Substitutions in a minibinder against GlcG

The target is Glc operon protein GlcG: MQSKAVLSQNEVAQILLAARSEAQQQGWAVSIAVVDDGGHPLALERLDGCAPIGAYIATEKARSAALGRRETKGYEDMVNGGRTAFISAPLITSLEGGVPIVVEGQVVGAVGVSGVKAEQDAQVAKAGIAVL

The starting minibinder is: VSELERYLTPRQRRRFRRLRREYLAIFSPRLRRGFAVFLRRLARRLRREGSRALEAAARGAAEEYARDRGARAIANLFWGIILEVARD

The two are predicted to dock like this:
């Protein structure tokens, strides 16, 4: 039997605070989602100016990164590189902006961001994770 | 009472006290210690440069913090808090 770290409420709050701070400093209106390692929602924040669809997309990116245990950029690159059959993969949204949270080699959750360019979405997610 | 508060307007001071309370309630021990260090560096810069330089002093304190600690994202978080305090 293995043990695994679980994100606490305070850790989720720290991630959201840091990600929001990065987005605000850049002038980016985004949605930020945090999920557990099973892709279940822990928190969602939609900043003023982000279209409502951004909340749903951020959540899907976070889930995809958690379940796939990798950045969703990898999935986007597969599809854009011609592996279009991957679009049919269940529970995976192949859009950059989902980043797994790795603690001591284990994926304990993920952050998903949507609202600006794909690489900027990922930048915000990584800023949130980096303060852990 | 934080030394930084001496250099804030009454509105900025109220906002700072609210934000500090919220952040300290969720910060890890690492972030609490880092924030204390950052605020001391910021206050030192303001003592030399004056309260009108709050945003520039915060940027300088964050740059110094990141350089000394190798913690760019944490420095940016602390800088962002001060930018929110300074916002009109």
């Amino acid at each position: 039997m293995q043990s695994k770290a679980v994100l606490s409420q305070n850790e989720v709050a720290q991630i959201l605070l840091a990600a929001r701070s990065e987005a605000q400093q850049q002038g980016w209106a985004v949605s930020i989602a945090v999920v557990d390692d099973g892709g279940h929602p822990l928190a969602l924040e939609r900043l003023d100016g982000c279209a409502p669809i951004g909340a749903y997309i951020a959540t899907e990116k976070a889930r995809s990164a958690a379940l796939g245990r990798r950045e969703t950029k990898g999935y986007e690159d597969m599809v854009n590189g011609g592996r279009t059959a991957f679009i049919s993969a269940p529970l995976i949204t192949s859009l950059e902006g989902g980043v797994p949270i790795v603690v001591e080699g284990q994926v304990v959750g993920a952050v998903g961001v949507s609202g600006v360019k794909a690489e900027q979405d990922a930048q915000v997610a990584k800023a949130g994770i980096a303060v852990l | 009472v934080s030394e930084l508060e001496r250099y804030l307007t009454p509105r900025q001071r109220r906002r700072f006290r609210r934000l500090r309370r919220e952040y300290l309630a969720i910060f890890s021990p690492r972030l609490r210690r880092g924030f204390a260090v950052f605020l001391r560096r910021l206050a030192r810069r303001l003592r030399r440069e004056g309260s009108r330089a709050l945003e520039a002093a915060a940027r300088g304190a964050a740059e110094e913090y990141a350089r000394d600690r190798g913690a760019r994202a944490i420095a940016n978080l602390f800088w962002g808090i001060i930018l929110e305090v300074a916002r009109d």

All structures and outcomes here are computed predictions, and none has been checked by experiment.

1. How would p.Phe27Met/p.Leu77Phe change the interaction with the target? In the starting design, the first baseline, binder Phe27 in a loop and Leu77 in helix 5 both rest against target Leu17. Result: It is predicted to weaken it. The variant has no reliable placement on the target. Both new side chains are hydrophobic, so the problem may be shape, at either position.

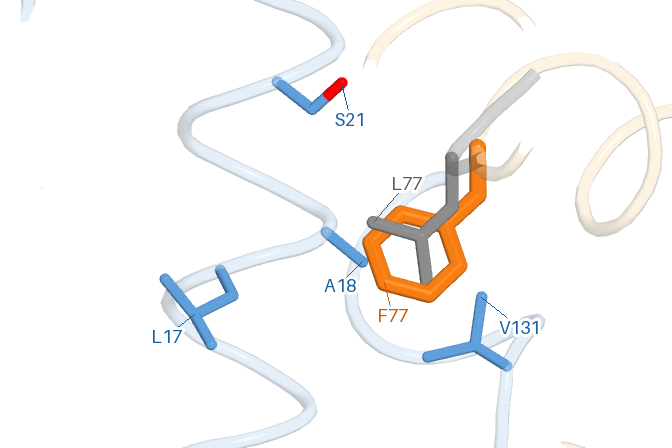
The p.Leu77Phe site, with the old side chain in gray, the new one in orange, and target Leu17, Ala18, Ser21 and Val131 in blue. Throughout, dashed lines are the polar contacts of just the one model drawn; the text follows the consensus of the predictions, so the two can differ.

2. Is the p.Ala73Leu/p.Gly80Ser variant expected to keep, gain or lose binding? In binder helix 5, Ala73 sits against target Ala130, while Gly80 grazes target Ser21 and Gln25. Result: Likely to lose binding, by a wide margin. No dependable complex emerges. Leucine may be too bulky for the space that alanine fills, although the serine could also contribute.

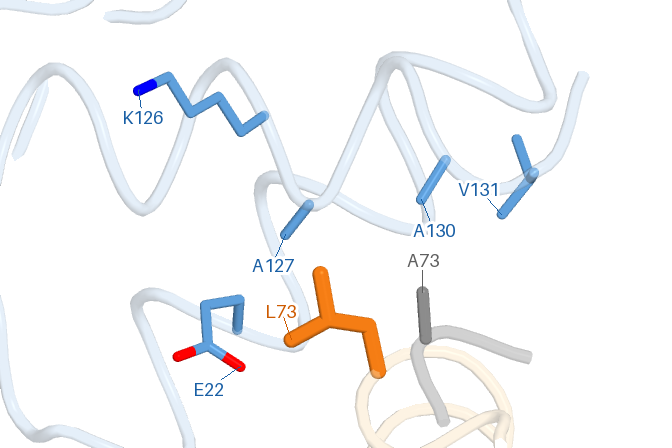
The p.Ala73Leu site with target Glu22, Lys126, Ala127, Ala130 and Val131.

3. What's p.Tyr23Glu/p.Phe27Tyr likely to do to binding? Binder Tyr23, in helix 2, and Phe27 both contact target Leu17. Result: Likely diminish it greatly. The binder's position becomes uncertain. A negative charge beside a hydrophobic leucine is a plausible cost, but its effect cannot be separated from that of the added hydroxyl at position 27.

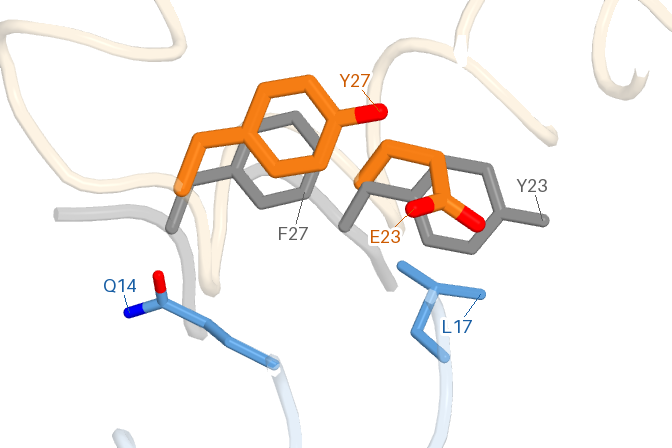
The p.Tyr23Glu/p.Phe27Tyr sites with target Gln14 and Leu17.

4. Should I expect p.Leu77Ser/p.Trp79Arg to leave binding intact, or change it? In binder helix 5, Leu77 lies against target Leu17 and Trp79 brushes target Gln25. Result: Expect a change, much for the worse. The model finds no convincing arrangement. Small, polar serine probably cannot replace leucine's hydrophobic contact, and exchanging tryptophan for a charged residue may add to the loss.

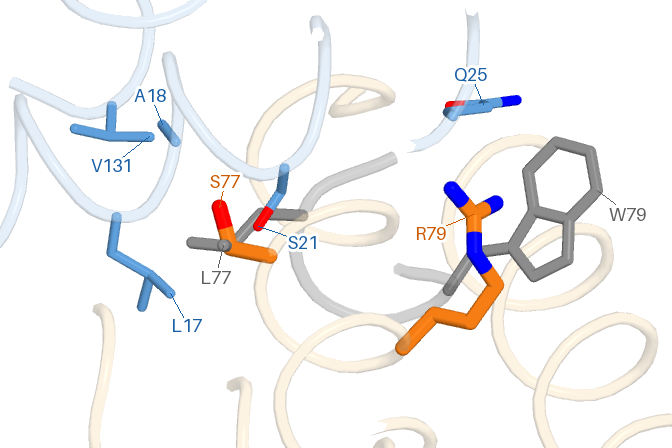
The p.Leu77Ser/p.Trp79Arg sites with target Leu17, Ala18, Ser21, Gln25 and Val131.

5. How would p.Val1Met/p.Arg41Ala change the interaction? Neither binder Val1, at the chain's start, nor Arg41, in helix 3, touches the target consistently. Result: It is predicted to make little difference, and the baseline stays. The new residues also lie outside the interface, which probably explains the tolerance, although binder Phe27 loses its contact with target Leu17.

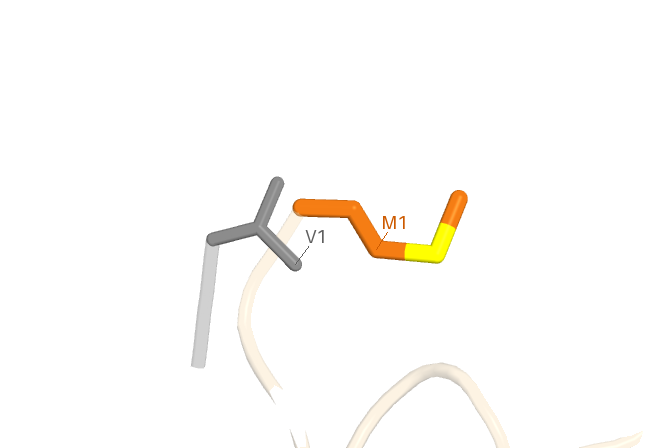
The p.Val1Met site, with no target residue near enough to draw.

6. Is p.Phe27Met/p.Arg30Ile expected to keep, gain or lose binding? Binder Phe27 meets target Leu17, and binder Arg30, in helix 3, hydrogen-bonds to the backbone of target Leu132. Result: Likely to lose a great deal. No trustworthy binding mode is found. Isoleucine's side chain cannot donate arginine's hydrogen bond, which may matter, but the methionine remains a possible cause too.

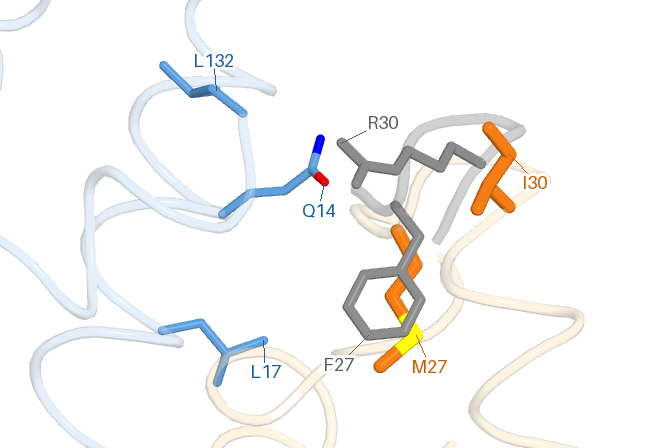
The p.Phe27Met/p.Arg30Ile sites with target Gln14, Leu17 and Leu132.

7. What's p.Tyr23Val/p.Phe27Gln/p.Gly80Asn likely to do to binding? The two aromatic binder residues lean on target Leu17, while Gly80 only skims target Ser21 and Gln25. Result: Likely enhance it greatly, and this variant becomes the baseline. The binder shifts, and its Asn80 fits against target Ser21 and Gln25 and hydrogen-bonds to target Glu22. Binder Gln27 makes a backbone hydrogen bond with target Asn10, and Val23 just reaches target Leu17. Elsewhere, binder Glu22 gains a salt bridge to target Arg20, and binder Ile26 gains contact with target Gln14 and a backbone hydrogen bond with target Asn10. Hydrogen bonds from binder Arg30 to target Leu132 and from binder Asn76 to target Gln25 disappear. Smaller side chains at 23 and 27 may let the binder reseat while asparagine reaches polar partners that glycine cannot, but no single substitution can take the credit.

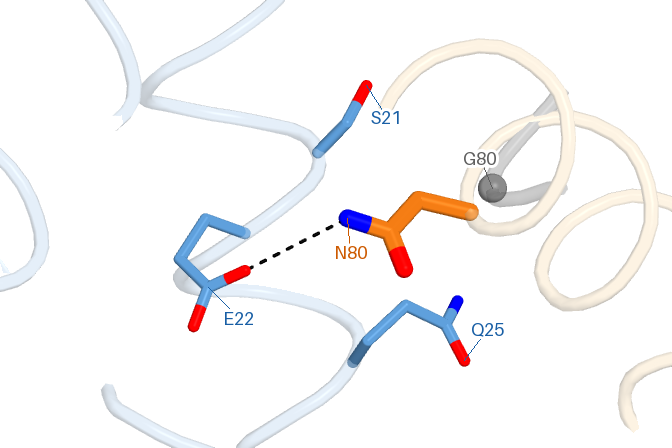
The p.Gly80Asn site with target Ser21, Glu22 and Gln25.

8. Should I expect p.Glu22Tyr/p.Arg30Asn to leave binding intact, or change it? Binder Glu22, in helix 2, touches target Leu17 and pairs with target Arg20. Binder Arg30 now hydrogen-bonds to target Gln14 and the backbone of target Val131. Result: Expect a large change for the worse. The binder cannot be placed with confidence. Tyrosine lacks the charge for a salt bridge, and asparagine is probably too short to reach arginine's partners.

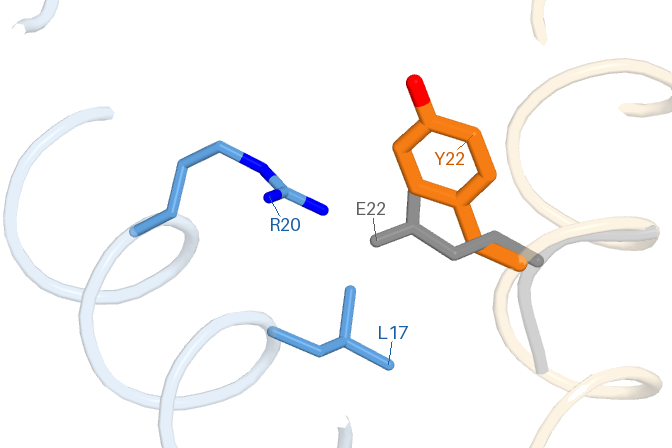
The p.Glu22Tyr substitution, laid onto the earlier design's pose, with target Leu17 and Arg20.

9. How would p.Arg30Ala/p.Arg87Glu change the interaction? Binder Arg30 bonds to target Gln14 and Val131, whereas Arg87, in the binder's terminal loop, has no regular partner on the target. Result: It is predicted to weaken it sharply. Neither new residue holds a target contact. Binder Ile26 loses its bond to target Asn10, and binder Asn80 lets go of target Ser21 and Glu22. Removing Arg30 may loosen the wider interface, though the charge reversal at 87 could play a part.

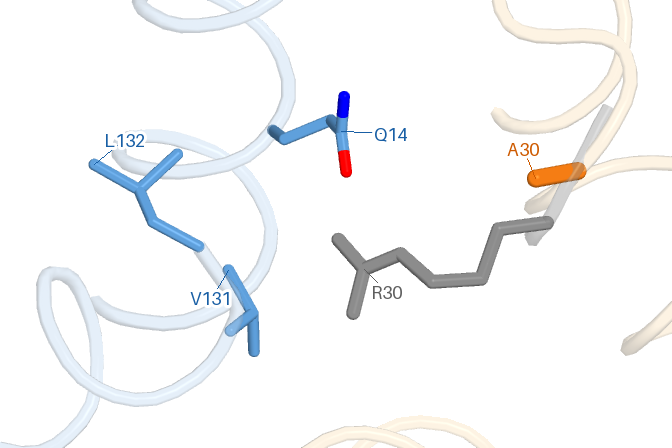
The p.Arg30Ala site with target Gln14, Val131 and Leu132.

10. Is p.Ile26Gln/p.Ala73Leu expected to keep, gain or lose binding? Binder loop residue Ile26 nestles against target Ala13, Gln14 and Leu17, with a backbone hydrogen bond to target Asn10. Binder Ala73 meets target Ala130 and Val131. Result: Likely to lose binding heavily. The modelled complex is unreliable. Polar glutamine may suit isoleucine's largely hydrophobic patch poorly, and leucine may again crowd position 73.

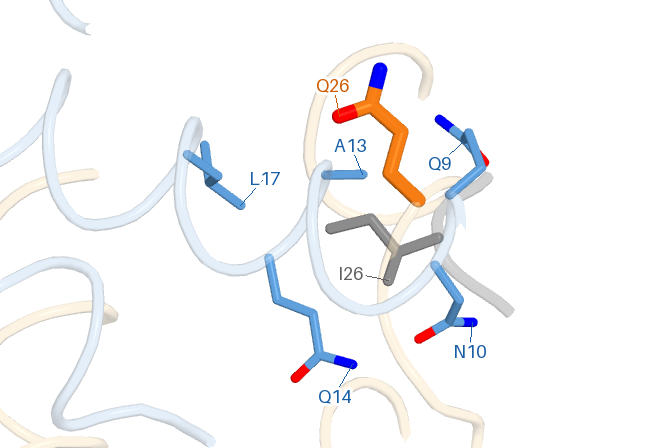
The p.Ile26Gln substitution, laid onto the earlier design's pose, with target Asn10, Ala13, Gln14 and Leu17.

11. What's p.Ile26Tyr/p.Leu83Ala/p.Glu84Gln likely to do to binding? Binder Ile26 engages target Asn10, Ala13, Gln14 and Leu17. In binder helix 5, Leu83 lies against target Gln25 and Glu84 grazes target Gln24. Result: Likely diminish it severely. No clear binding position remains. A tyrosine ring may fit badly at 26, and alanine offers less contact surface at 83, but the three effects are not separable.

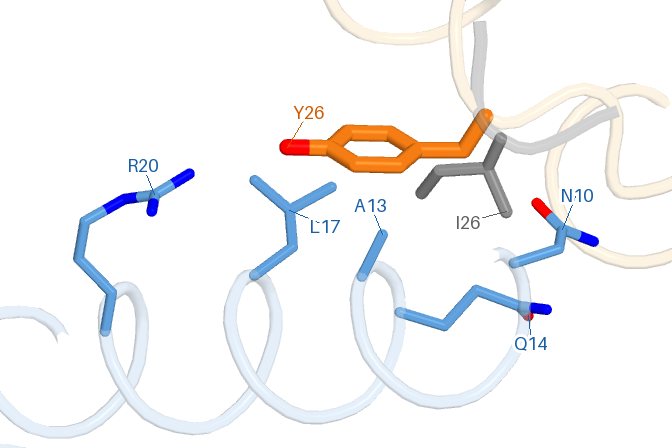
The p.Ile26Tyr site with target Asn10, Ala13, Gln14, Leu17 and Arg20.

12. Should I expect p.Arg30Gln/p.Arg87Leu to leave binding intact, or change it? Binder Arg30 links target Gln14 and Val131, and binder Arg87 makes no lasting target contact. Result: Expect it to become much worse. Binder Gln30 keeps neither bond, Leu87 only brushes target Gln24, and binder Ile26 loses its bond to target Asn10. Polarity alone seems insufficient at 30, although, as in variant 9, Arg87 is removed as well.

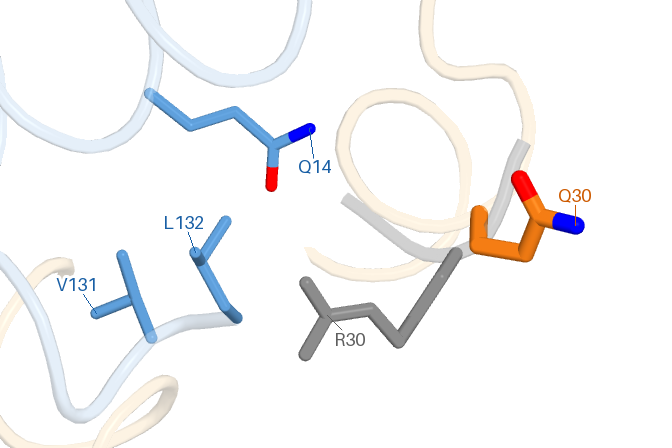
The p.Arg30Gln site with target Gln14, Val131 and Leu132.

13. How would p.Ala71Asn/p.Asn76Arg change the interaction? Binder Ala71, in a loop, and Asn76, in helix 5, have no consistent target contacts in the baseline. Result: It is predicted to strengthen it, and both substitutions join the baseline. Binder Arg76 forms a salt bridge with target Glu22, while binder Asn71 stays out of contact. A long, positive side chain reaching that acid is the likeliest explanation, though it is not tested alone.

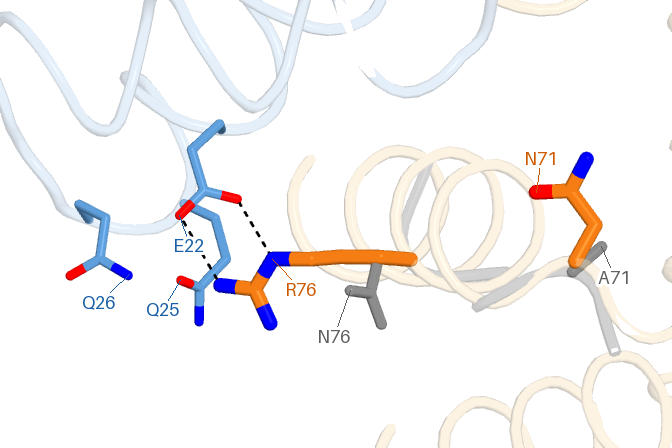
The p.Ala71Asn/p.Asn76Arg sites with target Glu22, Gln25 and Gln26.

14. Is p.Glu22Tyr/p.Arg30Ile/p.Ile74Leu expected to keep, gain or lose binding? Binder Glu22 contacts target Leu17 and Arg20, binder Arg30 bonds to target Gln14 and Val131, and Ile74, in binder helix 5, rests on target Val131. Result: Likely to lose binding. The binder is modelled on a different surface, with its Tyr22 against target Thr84, Ala85 and Ile87, its Ile30 against target Ile53, Ile57 and Glu60, and its Leu74 against target Leu95. Losing two charged anchors may remove its preference for the original site.

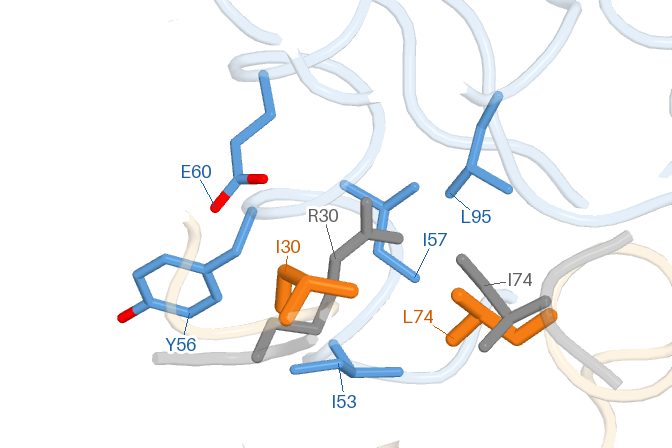
The p.Arg30Ile/p.Ile74Leu sites, with the old binder laid onto the new pose, beside target Ile53, Tyr56, Ile57, Glu60 and Leu95.

15. What's p.Ile26Leu/p.Ser28Tyr/p.Ala73Tyr likely to do to binding? Binder Ile26 covers target Ala13, Gln14 and Leu17, its loop neighbor Ser28 lightly touches target Asn10 and Gln14, and binder Ala73 abuts target Ala130 and Val131. Result: Likely diminish it greatly. The variant finds no well-defined seat. Two large rings replacing small side chains may hold the surfaces apart, and leucine's different branching could also matter.

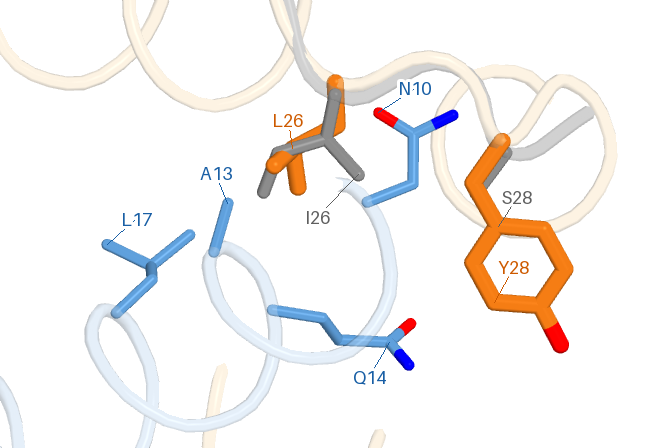
The p.Ile26Leu/p.Ser28Tyr sites with target Asn10, Ala13, Gln14 and Leu17.

16. Should I expect p.Leu19Ile/p.Glu63Arg to leave binding intact, or change it? Binder Leu19, in helix 2, and Glu63, in helix 4, make no sustained contact with the target. Result: Expect a change for the better, so this variant becomes the baseline. Neither new residue engages the target, and binder Glu22 loses its contact with target Leu17. The contacts do not explain the gain.

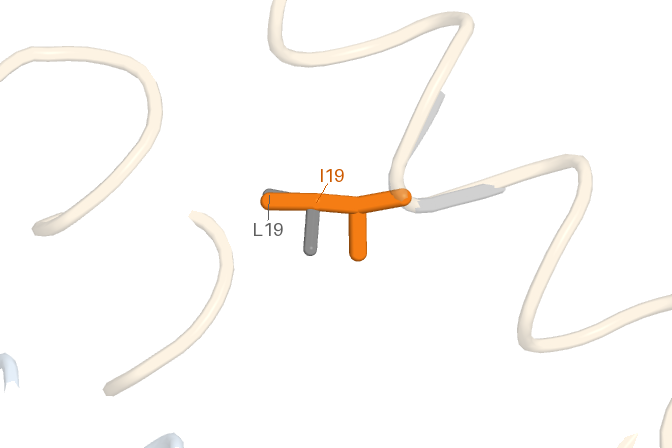
The p.Leu19Ile site, with no target residue near enough to draw.

17. How would p.Glu22Asp/p.Asn80Asp change the interaction? Binder Glu22 pairs with target Arg20, and binder Asn80 lies against target Ser21 and Gln25 while hydrogen-bonding to target Glu22. Result: It is predicted to weaken it substantially. No credible complex forms in the model. Binder Asp80 would probably repel target Glu22, and the shorter acid at binder position 22 may struggle to reach target Arg20.

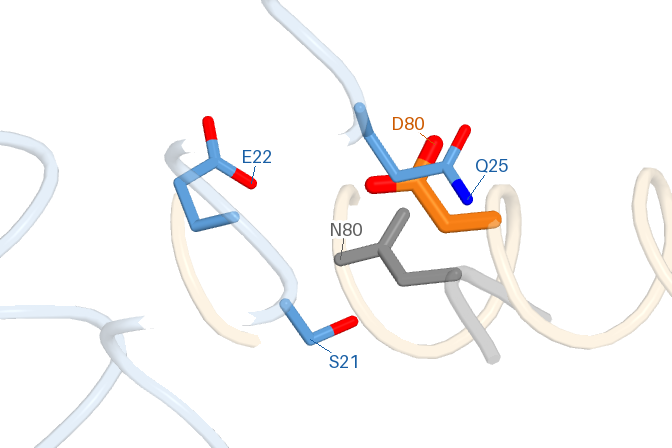
The p.Asn80Asp site with target Ser21, Glu22 and Gln25.

18. Is p.Glu22Gln/p.Gln27Met/p.Leu83Gln expected to keep, gain or lose binding? On the binder, Glu22 bridges to target Arg20, Gln27 has a backbone hydrogen bond with target Asn10, and Leu83 touches target Gln25. Result: Likely to lose a great deal. The salt bridge and backbone bond vanish, and binder Met27 only grazes target Gln14. Binder Ile26 and Arg30 lose contact with target Gln14, as does binder Ala73 with target Val131. In return, binder Gln83 keeps contact with target Gln25 and adds a hydrogen bond, binder Val23 settles against target Leu17, and binder Ser28 hydrogen-bonds to target Gln14. These additions apparently cannot offset the losses.

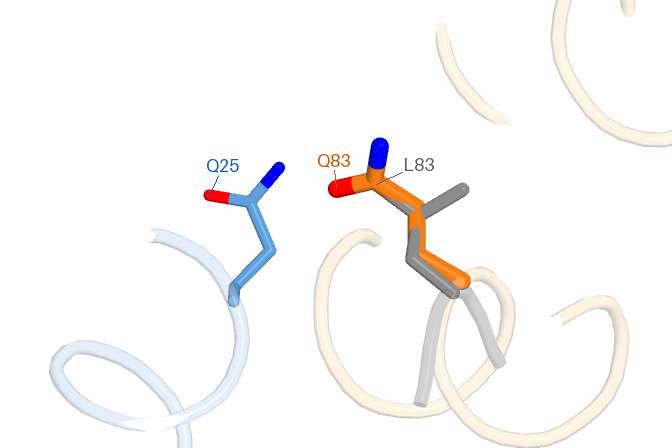
The p.Leu83Gln site with target Gln25.

The best design overall is variant 16, carrying p.Leu19Ile/p.Tyr23Val/p.Phe27Gln/p.Glu63Arg/p.Ala71Asn/p.Asn76Arg/p.Gly80Asn. It is predicted to be far better than the start, and its interface is modelled with confidence.

Its sequence is: VSELERYLTPRQRRRFRRIRREVLAIQSPRLRRGFAVFLRRLARRLRREGSRALEAAARGAAREYARDRGNRAIARLFWNIILEVARD

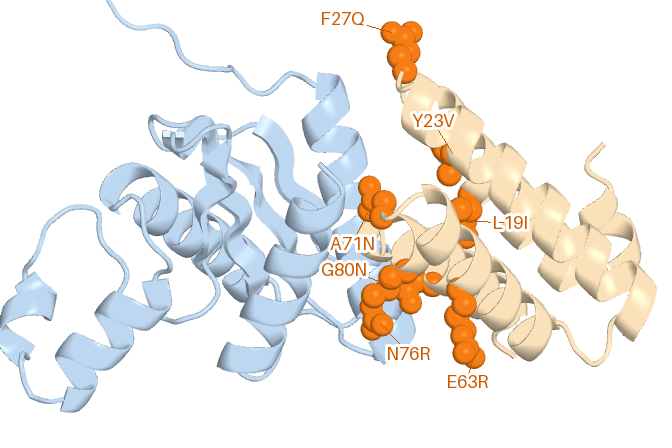
The final complex, with the target in pale blue, the binder in pale orange and side chains that differ from the start as orange spheres.

Against GlcG, the predictions favor a close hydrophobic fit bordered by polar anchors. Aliphatic side chains at binder Ile26, Ile74 and Leu77 together cover target Ala13, Leu17, Ala18 and Val131, while the binder's small Ala73 sits against target Ala130 and Val131.

Around that center, they favor binder Glu22 opposite target Arg20, binder Arg76 opposite target Glu22, and a long hydrogen-bond donor, binder Arg30, reaching target Gln14 and the backbone of target Val131. The neutral amide of binder Asn80 suits target Ser21, Glu22 and Gln25. At the edges, binder Gln27 makes a backbone hydrogen bond with target Asn10, and binder Leu83 and Glu84 rest against target Gln25 and Gln24, respectively.

Because every variant combines substitutions, advice on single binder positions is inferred. The predictions argue against bulk at 73, polar or aromatic replacements at 26 and 77, an acid at 80, and giving up the charge or reach of Glu22 and Arg30.